A nanobody against 5-formyltetrahydrofolate cyclo-ligase, one replacement at a time

The target is 5-formyltetrahydrofolate cyclo-ligase, an enzyme of folate metabolism, from a Porticoccaceae bacterium. The site lies along a strand near its C-terminus, flanked by a helix and nearby loops. All structures and binding outcomes described here come from computation, and none has been measured.

Target sequence: MSGDDMRRELRIKRNKLTSLEQQHSANVLARLISDEQLLNNVKNIGIYLENDGEIGTSHIINMALKSNVSCFLPVLDFTAQNNLCFVLYDKGTPLNKNKFGILEPSLNEKNSIDPAKLDVIFLPVVGFDRSGSRLGMGGGYYDRALEFTKLHKLDKPKLVGLAHSIQEIKSIHRQVWDVPINFIATEKEIICVKQR

Starting nanobody, a VHH of 120 residues: QVQLQESGGGLVQAGGSLRLSCAASGSISRLITMDWDRQAPGKQRELVATIDDDGNTDYADSVKGRFTISRDNAKNTVYLQMNSLKPEDTAVYYCNALEQPRKHLTFLYWGQGTQVTVSS

Computed backbone of the complex, before any changes:
């Protein structure tokens, strides 16, 4: 089965979740993130606003902001080195849709952060396996933006893939350019992937 | 933290046998599963065999009947007995383990790998 076919099947599967199921899963996910202390001693996080049936992130964002943690959202910037910037966000920040229909804050030179300075980056995945491999949206934006994590033995950022538990698959064919993640978090559990 | 160390790899003639071992050490709480994976040159990593903490096993179709996974819980060690080896079994073999210290938290550990080479 091709990666594109698998992405389509998994997206169909998660889009069958009702609004109540989505709300419940988002709440439980944030509770597990808190209970397992993934935001402890963290000052700056990368995160996203859920789209296309993705597990909701609003409870994680609210929890972070309440604890004086700065949240940065991904913004597409085709003039930037990696085509993806992380821009400061809070509840008062105006948002506009980009050409893919995704809400973004306005980018300027004063409100972005080098992703290497983020403590934790939460990213969406379409699929995952228990080995820590992930299936992304197919555009490679996170892989390009986070490529630096492969080239250096860095203690941060910690990479946390967020998904519904139904997006688990048995084995993902990992590509050379794929950035591995440190954690996979769902409404059922957090899987911590230890590097070898 | 759990550390995994594989051993027992080497060069063997087709039709021969090897026994791989993987010892877990460190601060070990509850190991749920221990698996063997392999990666041949130019190919992707694949699951070979798995064993859970109740002793239930499963195997890839390509090795059923030839390979046997077993576990010594007292030594925190998993073994892979590989019989009737074929050249296509040539790969680096990796041990991995799932540790679940509590209900909603799972740790996955990988070993460094051991080379198995089967000559024709």
């Amino acid at each position: 089965m091709s990666g594109d076919d698998m992405r389509r099947e998994l997206r169909i599967k998660r889009n069958k979740l009702t609004s109540l199921e989505q709300q419940h899963s988002a709440n439980v996910l944030a509770r597990l993130i808190s209970d397992e202390q993934l935001l402890n001693n963290v000052k700056n996080i990368g995160i996203y606003l859920e789209n296309d049936g993705e597990i909701g992130t609003s409870h994680i964002i609210n929890m972070a902001l309440k604890s004086n943690v700065s949240c940065f959202l991904p913004v597409l910037d085709f003039t930037a080195q990696n085509n993806l910037c992380f821009v400061l966000y809070d509840k008062g920040t105006p948002l506009n849709k980009n050409k893919f229909g995704i809400l973004e804050p306005s980018l300027n030179e004063k409100n972005s952060i080098d992703p290497a300075k983020l403590d934790v980056i939460f990213l969406p995945v379409v699929g995952f396996d228990r080995s820590g491999s992930r299936l992304g949206m197919g555009g490679g934006y996170y892989d390009r933006a986070l490529e630096f994590t492969k080239l250096h033995k860095l203690d941060k950022p910690k990479l946390v893939g967020l998904a519904h538990s139904i997006q688990e698959i048995k084995s993902i064919h990992r590509q050379v350019w794929d950035v591995p993640i440190n954690f996979i978090a769902t409404e059922k559990e957090i899987i911590c992937v230890k590097q070898r | 933290q759990v550390q995994l160390q594989e051993s027992g790899g080497g060069l063997v003639q087709a039709g021969g046998s090897l026994r791989l071992s993987c010892a877990a050490s460190g601060s070990i709480s509850r190991l749920i599963t221990m698996d063997w994976d392999r990666q041949a040159p130019g190919k992707q990593r694949e699951l070979v065999a798995t064993i859970d903490d109740d002793g239930n096993t499963d195997y890839a179709d390509s090795v059923k009947g030839r390979f046997t996974i077993s576990r010594d819980n007292a030594k925190n060690t998993v073994y892979l007995q590989m019989n009737s080896l074929k050249p296509e079994d040539t790969a680096v073999y990796y041990c991995n383990a799932l540790e679940q210290p509590r209900k909603h938290l799972t740790f996955l550990y990988w070993g460094q790998g051991t080379q198995v080479t089967v000559s024709s």

Residues are numbered sequentially along each chain, without an antibody numbering scheme. In the starting model, the binder's third hypervariable loop, CDR3, lies alongside the target strand that runs from E189 to Q195. Binder H104, T106 and L108 form backbone hydrogen bonds with target I190, C192 and K194, much as neighbouring strands pair in a sheet. At one end, binder R102, H104 and L105 reach the helix carrying target L32 and E36. The binder's framework also contributes through Q1, Q44 and W110, which meet target K194, H173 and S131, respectively. Every replacement below is made in the binder.

The first variant is Y109→D, in CDR3, where the tyrosine rests against target K194. With Y109→D in place, predicted binding is weaker than for the starting design. The variant cannot be placed on the target with confidence, so there are no new contacts to interpret. An aspartate near a lysine may look attractive, but opposite charges help only if their geometry repays the cost of shedding water. The tyrosine stays.

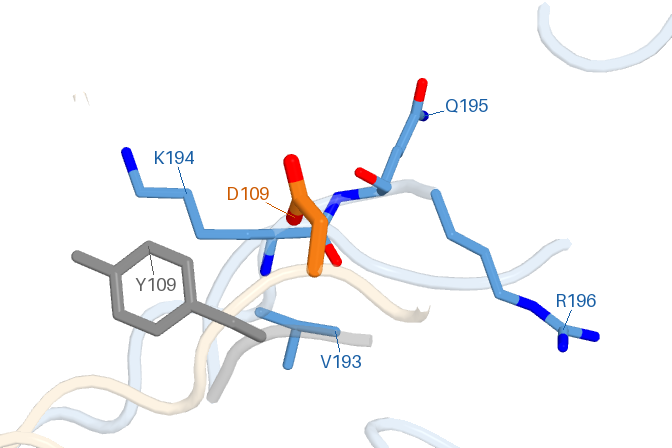
Y109→D laid onto the earlier design's pose near target V193, K194, Q195 and R196, with the old side chain gray, the new one orange and the target's residues blue. Throughout, dashed lines are the polar contacts of just the one model drawn; the description keeps to bonds found in a majority of the models.

Next is L108→V. The leucine touches target S131 and V193, while its backbone pairs with target C192 and K194. Following L108→V, the nanobody is predicted to bind much more strongly. The valine preserves the backbone pairing, and its side chain now lies against target R130. Valine branches at its first side-chain carbon, which favors an extended strand, so it may both steady the pairing and fit this spot more neatly. This becomes the best design so far, and V108 is carried forward.

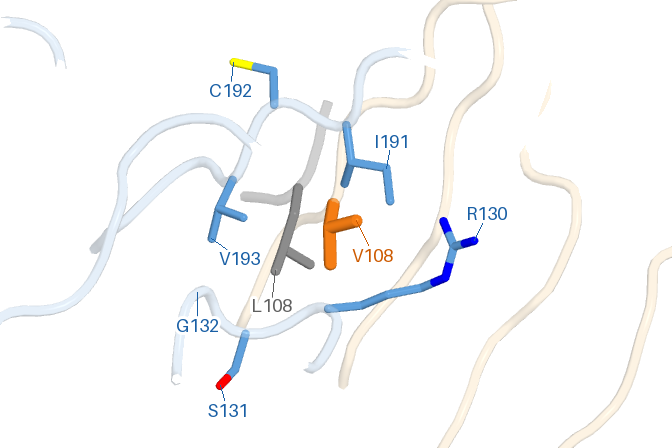
L108→V beside target R130, S131, I191, C192 and V193.

F107→E replaces a CDR3 phenylalanine that lies against target C192 and K194. The computed effect on binding is strongly unfavorable, and the model finds no reliable arrangement for the complex. A plausible reason is that the ring covers the cysteine and the hydrocarbon stem of the lysine, nonpolar surfaces that suit a carboxylate poorly. F107 is retained.

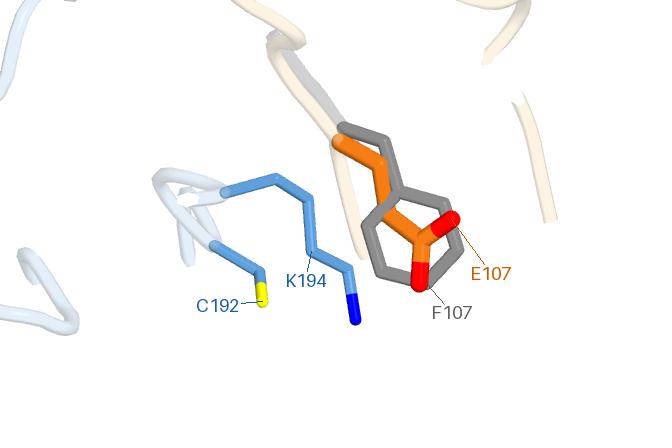
F107→E with target C192 and K194.

L105→F enlarges a CDR3 side chain that contacts target E36 and I190. As for predicted binding, it is essentially unaffected. The phenylalanine keeps those neighbours and also reaches target C192, while elsewhere binder Q44 stops resting against target H173. The position seems to have room for a larger nonpolar group, but touching more of the target brings no net gain. The leucine stays.

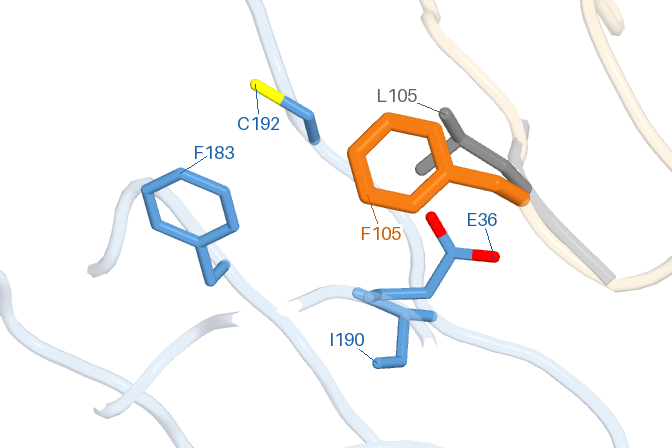
L105→F among target E36, F183, I190 and C192.

F107→P puts proline in place of the ring that covers target C192 and K194. With this replacement, predicted binding is far weaker than for the best design so far, and no trustworthy pose emerges. Proline removes the aromatic surface, lacks a backbone NH and restricts the shape of the chain. Between binder T106 and V108, which both pair with the target strand, that restriction is probably costly. The variant is set aside.

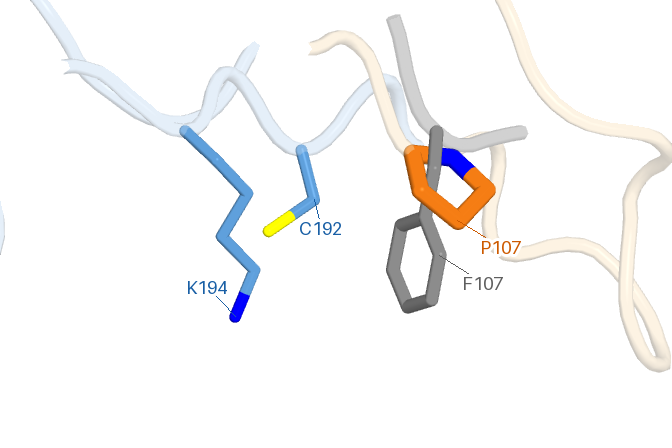
F107→P with target C192 and K194.

Y109→L exchanges the tyrosine lying against target K194 for a nonpolar side chain without a ring. Following this change, the nanobody is expected to bind more weakly. The leucine still rests against the same lysine, so the contacts do not explain the loss. Simply keeping a hydrophobic group there appears insufficient, and Y109 remains.

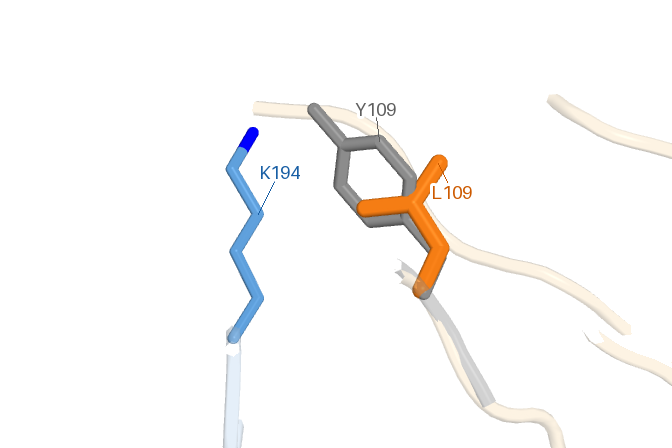
Y109→L beside target K194.

F107→W offers a larger aromatic group where phenylalanine meets target C192 and K194. The modelled effect is unfavorable for binding. Tryptophan touches the same target residues and reaches no new ones. Its wider ring system may fit less comfortably, though the contacts alone do not show why. The design keeps F107.

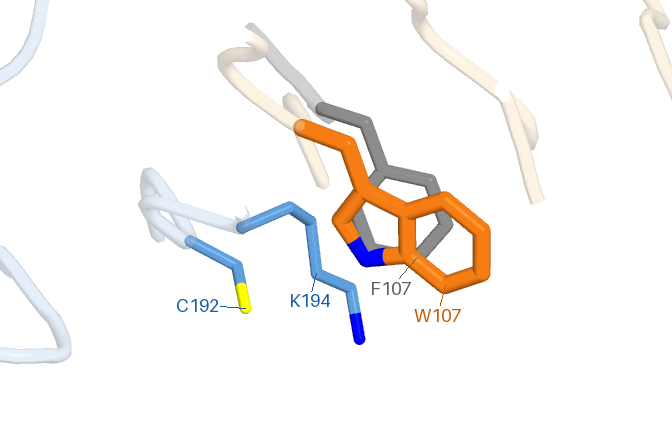
F107→W with target C192 and K194.

D35→W alters a CDR1 residue that has no consistent contact with the target. When it comes to predicted binding, this variant suffers badly, and its position on the target is uncertain. Replacing a small, charged side chain with the bulkiest one may disturb the nanobody itself, perhaps including the way CDR3 is held. A residue without target contacts is not necessarily free to change, and D35 stays.

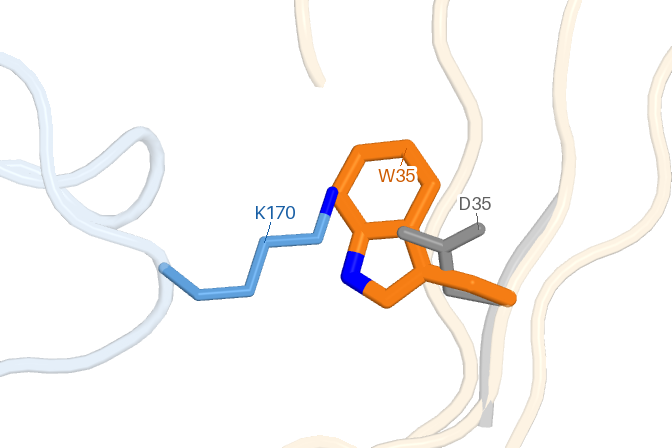
D35→W laid onto the earlier design's pose, with target K170.

L98→E changes a CDR3 leucine that only grazes target R130. With L98→E in place, computed binding is stronger than for the best design so far. The glutamate forms a salt bridge with that arginine. Elsewhere, binder R45 comes to rest against target S171, and binder Q44 loses its packing against target H173. The likely source of the gain is that a marginal nonpolar contact has become a well-placed pair of opposite charges. E98 joins V108 in the best design so far.

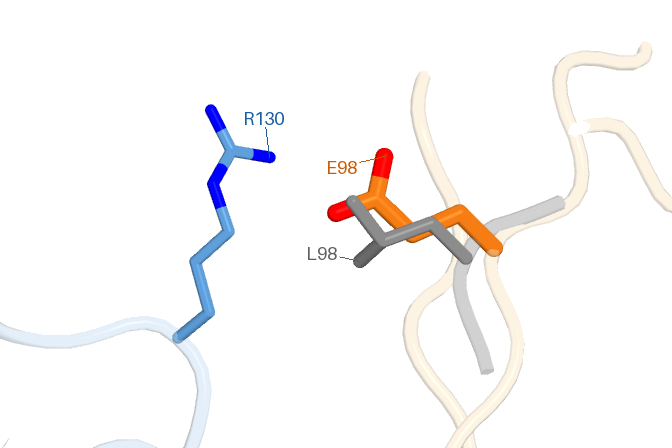
L98→E beside target R130.

F107→E is now tried in this updated design, where the phenylalanine lies against target C192. Following the replacement, the nanobody is predicted to bind much more weakly. This time there is a pose to inspect: the glutamate only brushes target C192 and K194, with no salt bridge to the lysine. Binder R102 loses its salt bridge with target E36, and binder R45 leaves target S171 and sits near the like charge of target R174. Binder Q44 gains contact with target H173 and R174. These scattered changes suggest that losing the ring shifts the whole binder. F107 is kept.

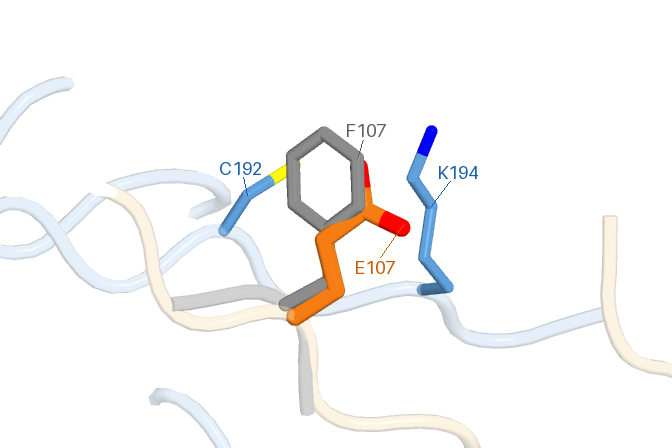
F107→E in the design carrying E98, with target C192 and K194.

Y109→T places a small, branched, polar residue where tyrosine rests against target K194. The predicted effect is favorable for binding. The threonine hardly touches the lysine, but binder Q1 now lies against it, binder R45 hydrogen-bonds to target S131, and binder T106 gains contact with target I191. The benefit therefore looks indirect. Threonine favors strand geometry more than aspartate or leucine does, and it may let its neighbours settle better than the bulky tyrosine did. Those other replacements were made in earlier designs, however, so the comparison is imperfect. T109 is carried forward with E98 and V108.

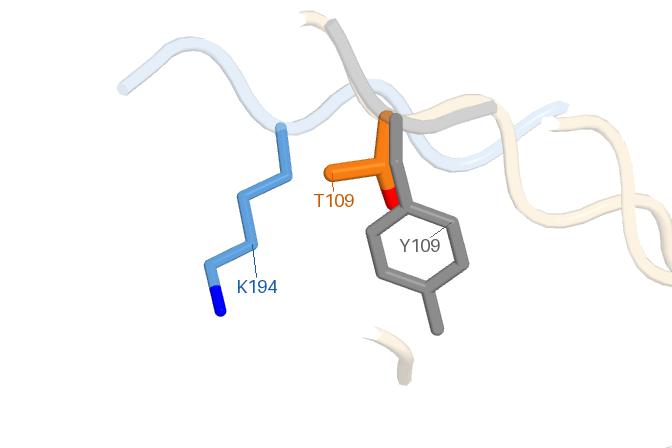
Y109→T beside target K194.

T106→S removes a methyl group from CDR3. The threonine hydrogen-bonds to target E189, touches target I191, and pairs through its backbone with target I190 and C192. On this change, predicted binding suffers. Serine preserves the hydrogen bonds but loses the contact with the isoleucine, and binder E98 ends up near the like charge of target E189. The methyl group probably provides both packing and a preference for an extended backbone, so T106 stays.

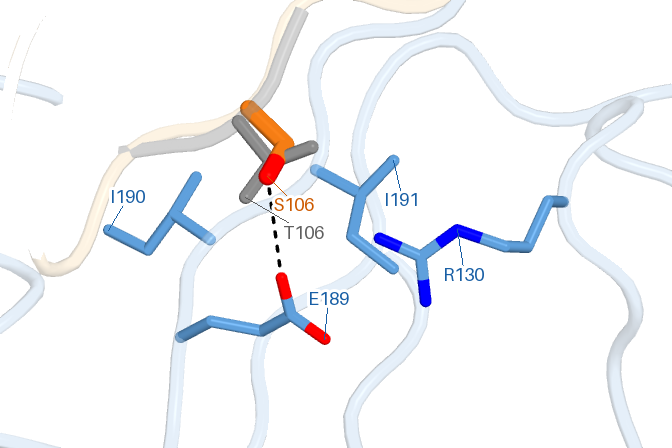
T106→S among target R130, E189, I190 and I191.

E98→D shortens the side chain that forms the salt bridge with target R130. With aspartate in place, modelled binding is weaker than for the best design so far. It makes only glancing contact with the arginine, and binder T106 loses its contact with target I191. The charge is unchanged, which suggests that the extra length of glutamate is what brings it within reach. E98 is retained.

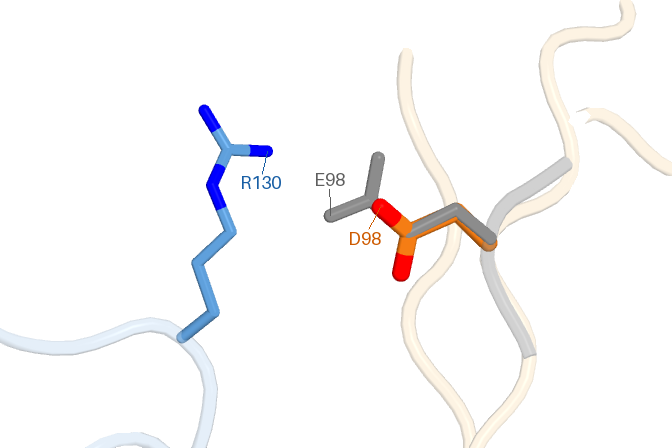
E98→D beside target R130.

F107→M swaps the ring lying against target C192 for a flexible nonpolar chain. Following F107→M, the nanobody is expected to bind more weakly. Methionine scarcely reaches the cysteine. Taken with the glutamate, proline and tryptophan variants, this suggests that the position depends on the size and flat shape of phenylalanine as well as its nonpolar character. F107 remains.

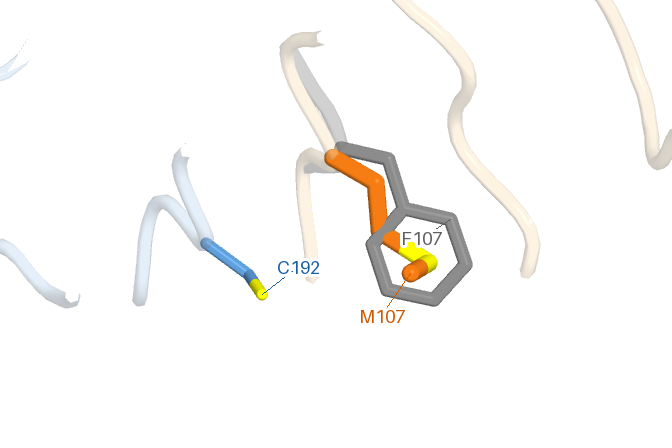
F107→M beside target C192.

V108→G removes a side chain that, in the current design, touches target R130 and I191. The computed effect on binding is strongly unfavorable. Backbone pairing with target C192 and K194 survives, but the side-chain contacts vanish, and binder W110 loses hydrogen bonds to the backbone of target R130 and K194. A new contact between binder Y94 and target R196 does not compensate. Glycine probably leaves a gap and loosens the strand. Since leucine also fares worse than valine, a compact branched group seems the best fit, and V108 stays.

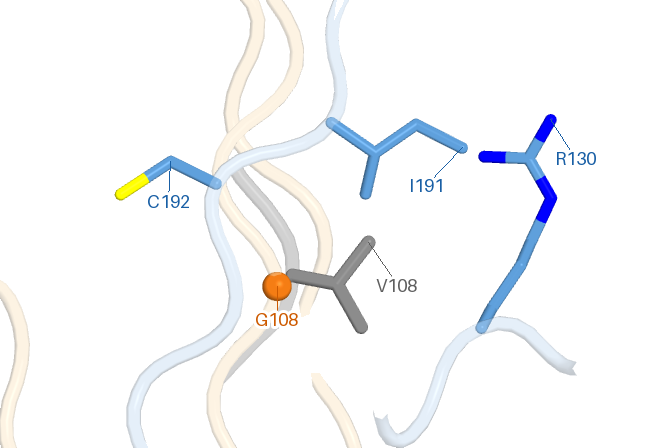
V108→G with target R130, I191 and C192.

H104→M changes a CDR3 histidine that rests against target L32, hydrogen-bonds to the backbone of target K188, and pairs through its own backbone with target I190. Here predicted binding suffers greatly, and the model cannot settle on a dependable pose. Methionine lacks both the flat ring and its hydrogen-bonding nitrogens, and this variant alone cannot tell which loss matters. H104 is kept.

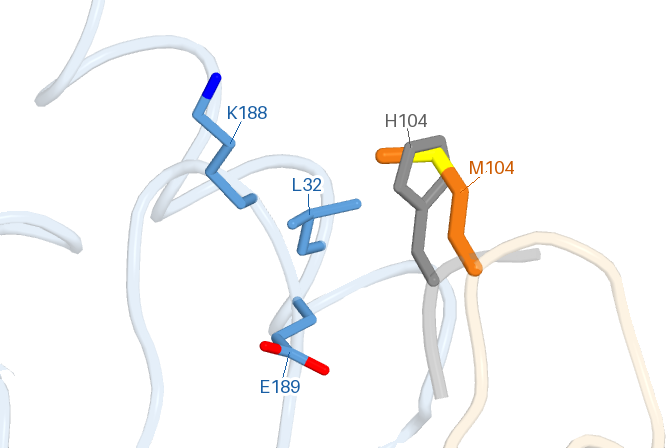
H104→M laid onto the earlier design's pose, with target L32, K188 and E189.

H104→Y puts a different ring in place of the histidine that meets target L32, K188 and I190. With H104→Y in place, predicted binding is about the same as for the best design so far. Tyrosine keeps the contact with the leucine and the backbone pairing with the isoleucine, but loses the hydrogen bond to target K188. Set beside the methionine result, this suggests that a ring against target L32 matters more than that bond. With no clear gain, the histidine stays.

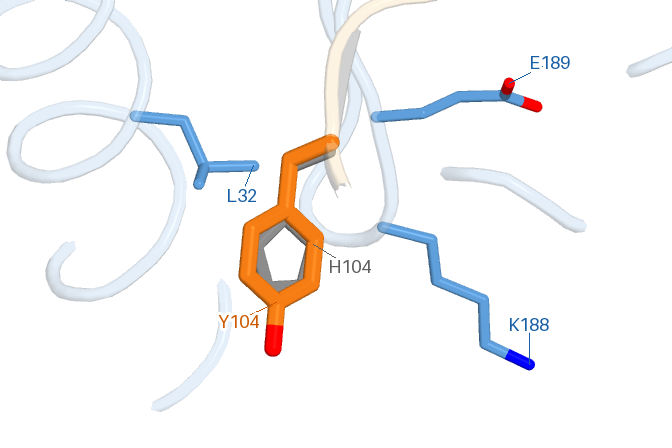
H104→Y with target L32, K188 and E189.

L105→R introduces a positive charge where leucine touches target E36 and I190. Following this replacement, the nanobody is predicted to bind far more weakly. The arginine keeps those contacts and even forms a salt bridge with target E36. However, binder R45 loses its hydrogen bond to target S131, and binder V108 loses contact with target R130. Because leucine and phenylalanine are both accepted here, the likely problem is a charged group in partly nonpolar surroundings, beside a glutamate that binder R102 already engages. L105 is retained.

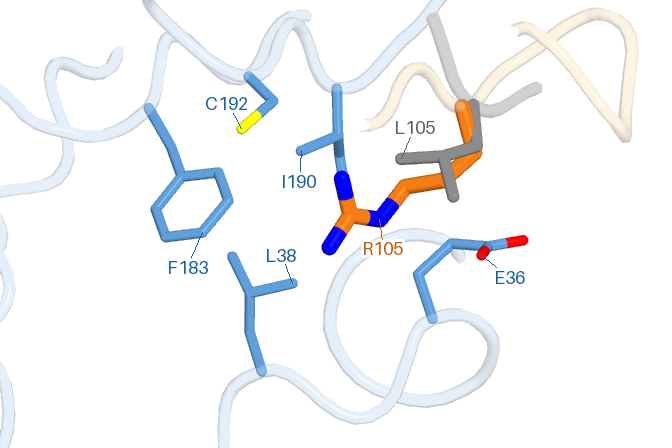
L105→R among target E36, L38, F183, I190 and C192.

The best design overall carries L98→E, L108→V and Y109→T. It is predicted to bind far better than the starting nanobody, and its interface is modelled with confidence.

Final sequence: QVQLQESGGGLVQAGGSLRLSCAASGSISRLITMDWDRQAPGKQRELVATIDDDGNTDYADSVKGRFTISRDNAKNTVYLQMNSLKPEDTAVYYCNAEEQPRKHLTFVTWGQGTQVTVSS

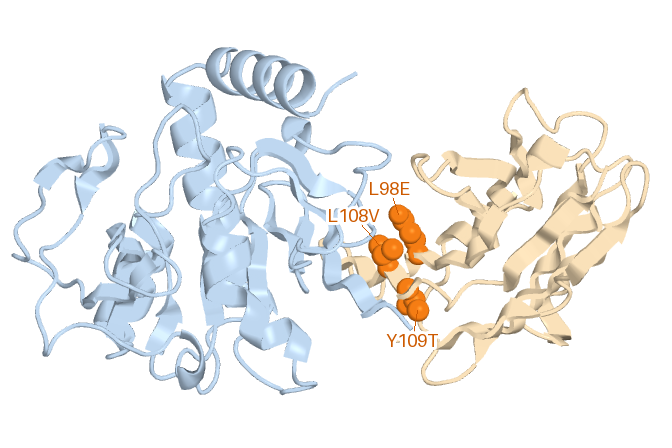
The whole final complex, with the target pale blue, the binder pale orange and the side chains that differ from the start as orange spheres.

The predictions favor a binder that lays a strand alongside target I190, C192 and K194, paired through the backbone at binder positions 104, 106, 108 and 110. Branched side chains suit this stretch: threonine at 106 to meet target E189 and I191, valine at 108 against target R130 and I191, and threonine at 109, where direct contact seems to matter little. Binder position 104 does best with a ring, histidine or tyrosine, against target L32. Position 105 accepts leucine or phenylalanine near target I190, and position 107 prefers phenylalanine over target C192.

Around that strand, the predictions favor a glutamate at binder position 98, long enough to reach target R130. The final model also pairs binder R102 with target E36 and binder R45 with target D129, and sets binder W110 against target R130 and S131, although none of these binder residues was varied. The changes disfavored are charge at binder positions 105 and 107, proline or glycine within the paired strand, methionine in place of the rings, aspartate or leucine at 109, shorter side chains at 98 and 106, and tryptophan at 35 or 107. On this target, a salt bridge is expected to help only when it leaves the strand and its nonpolar packing intact.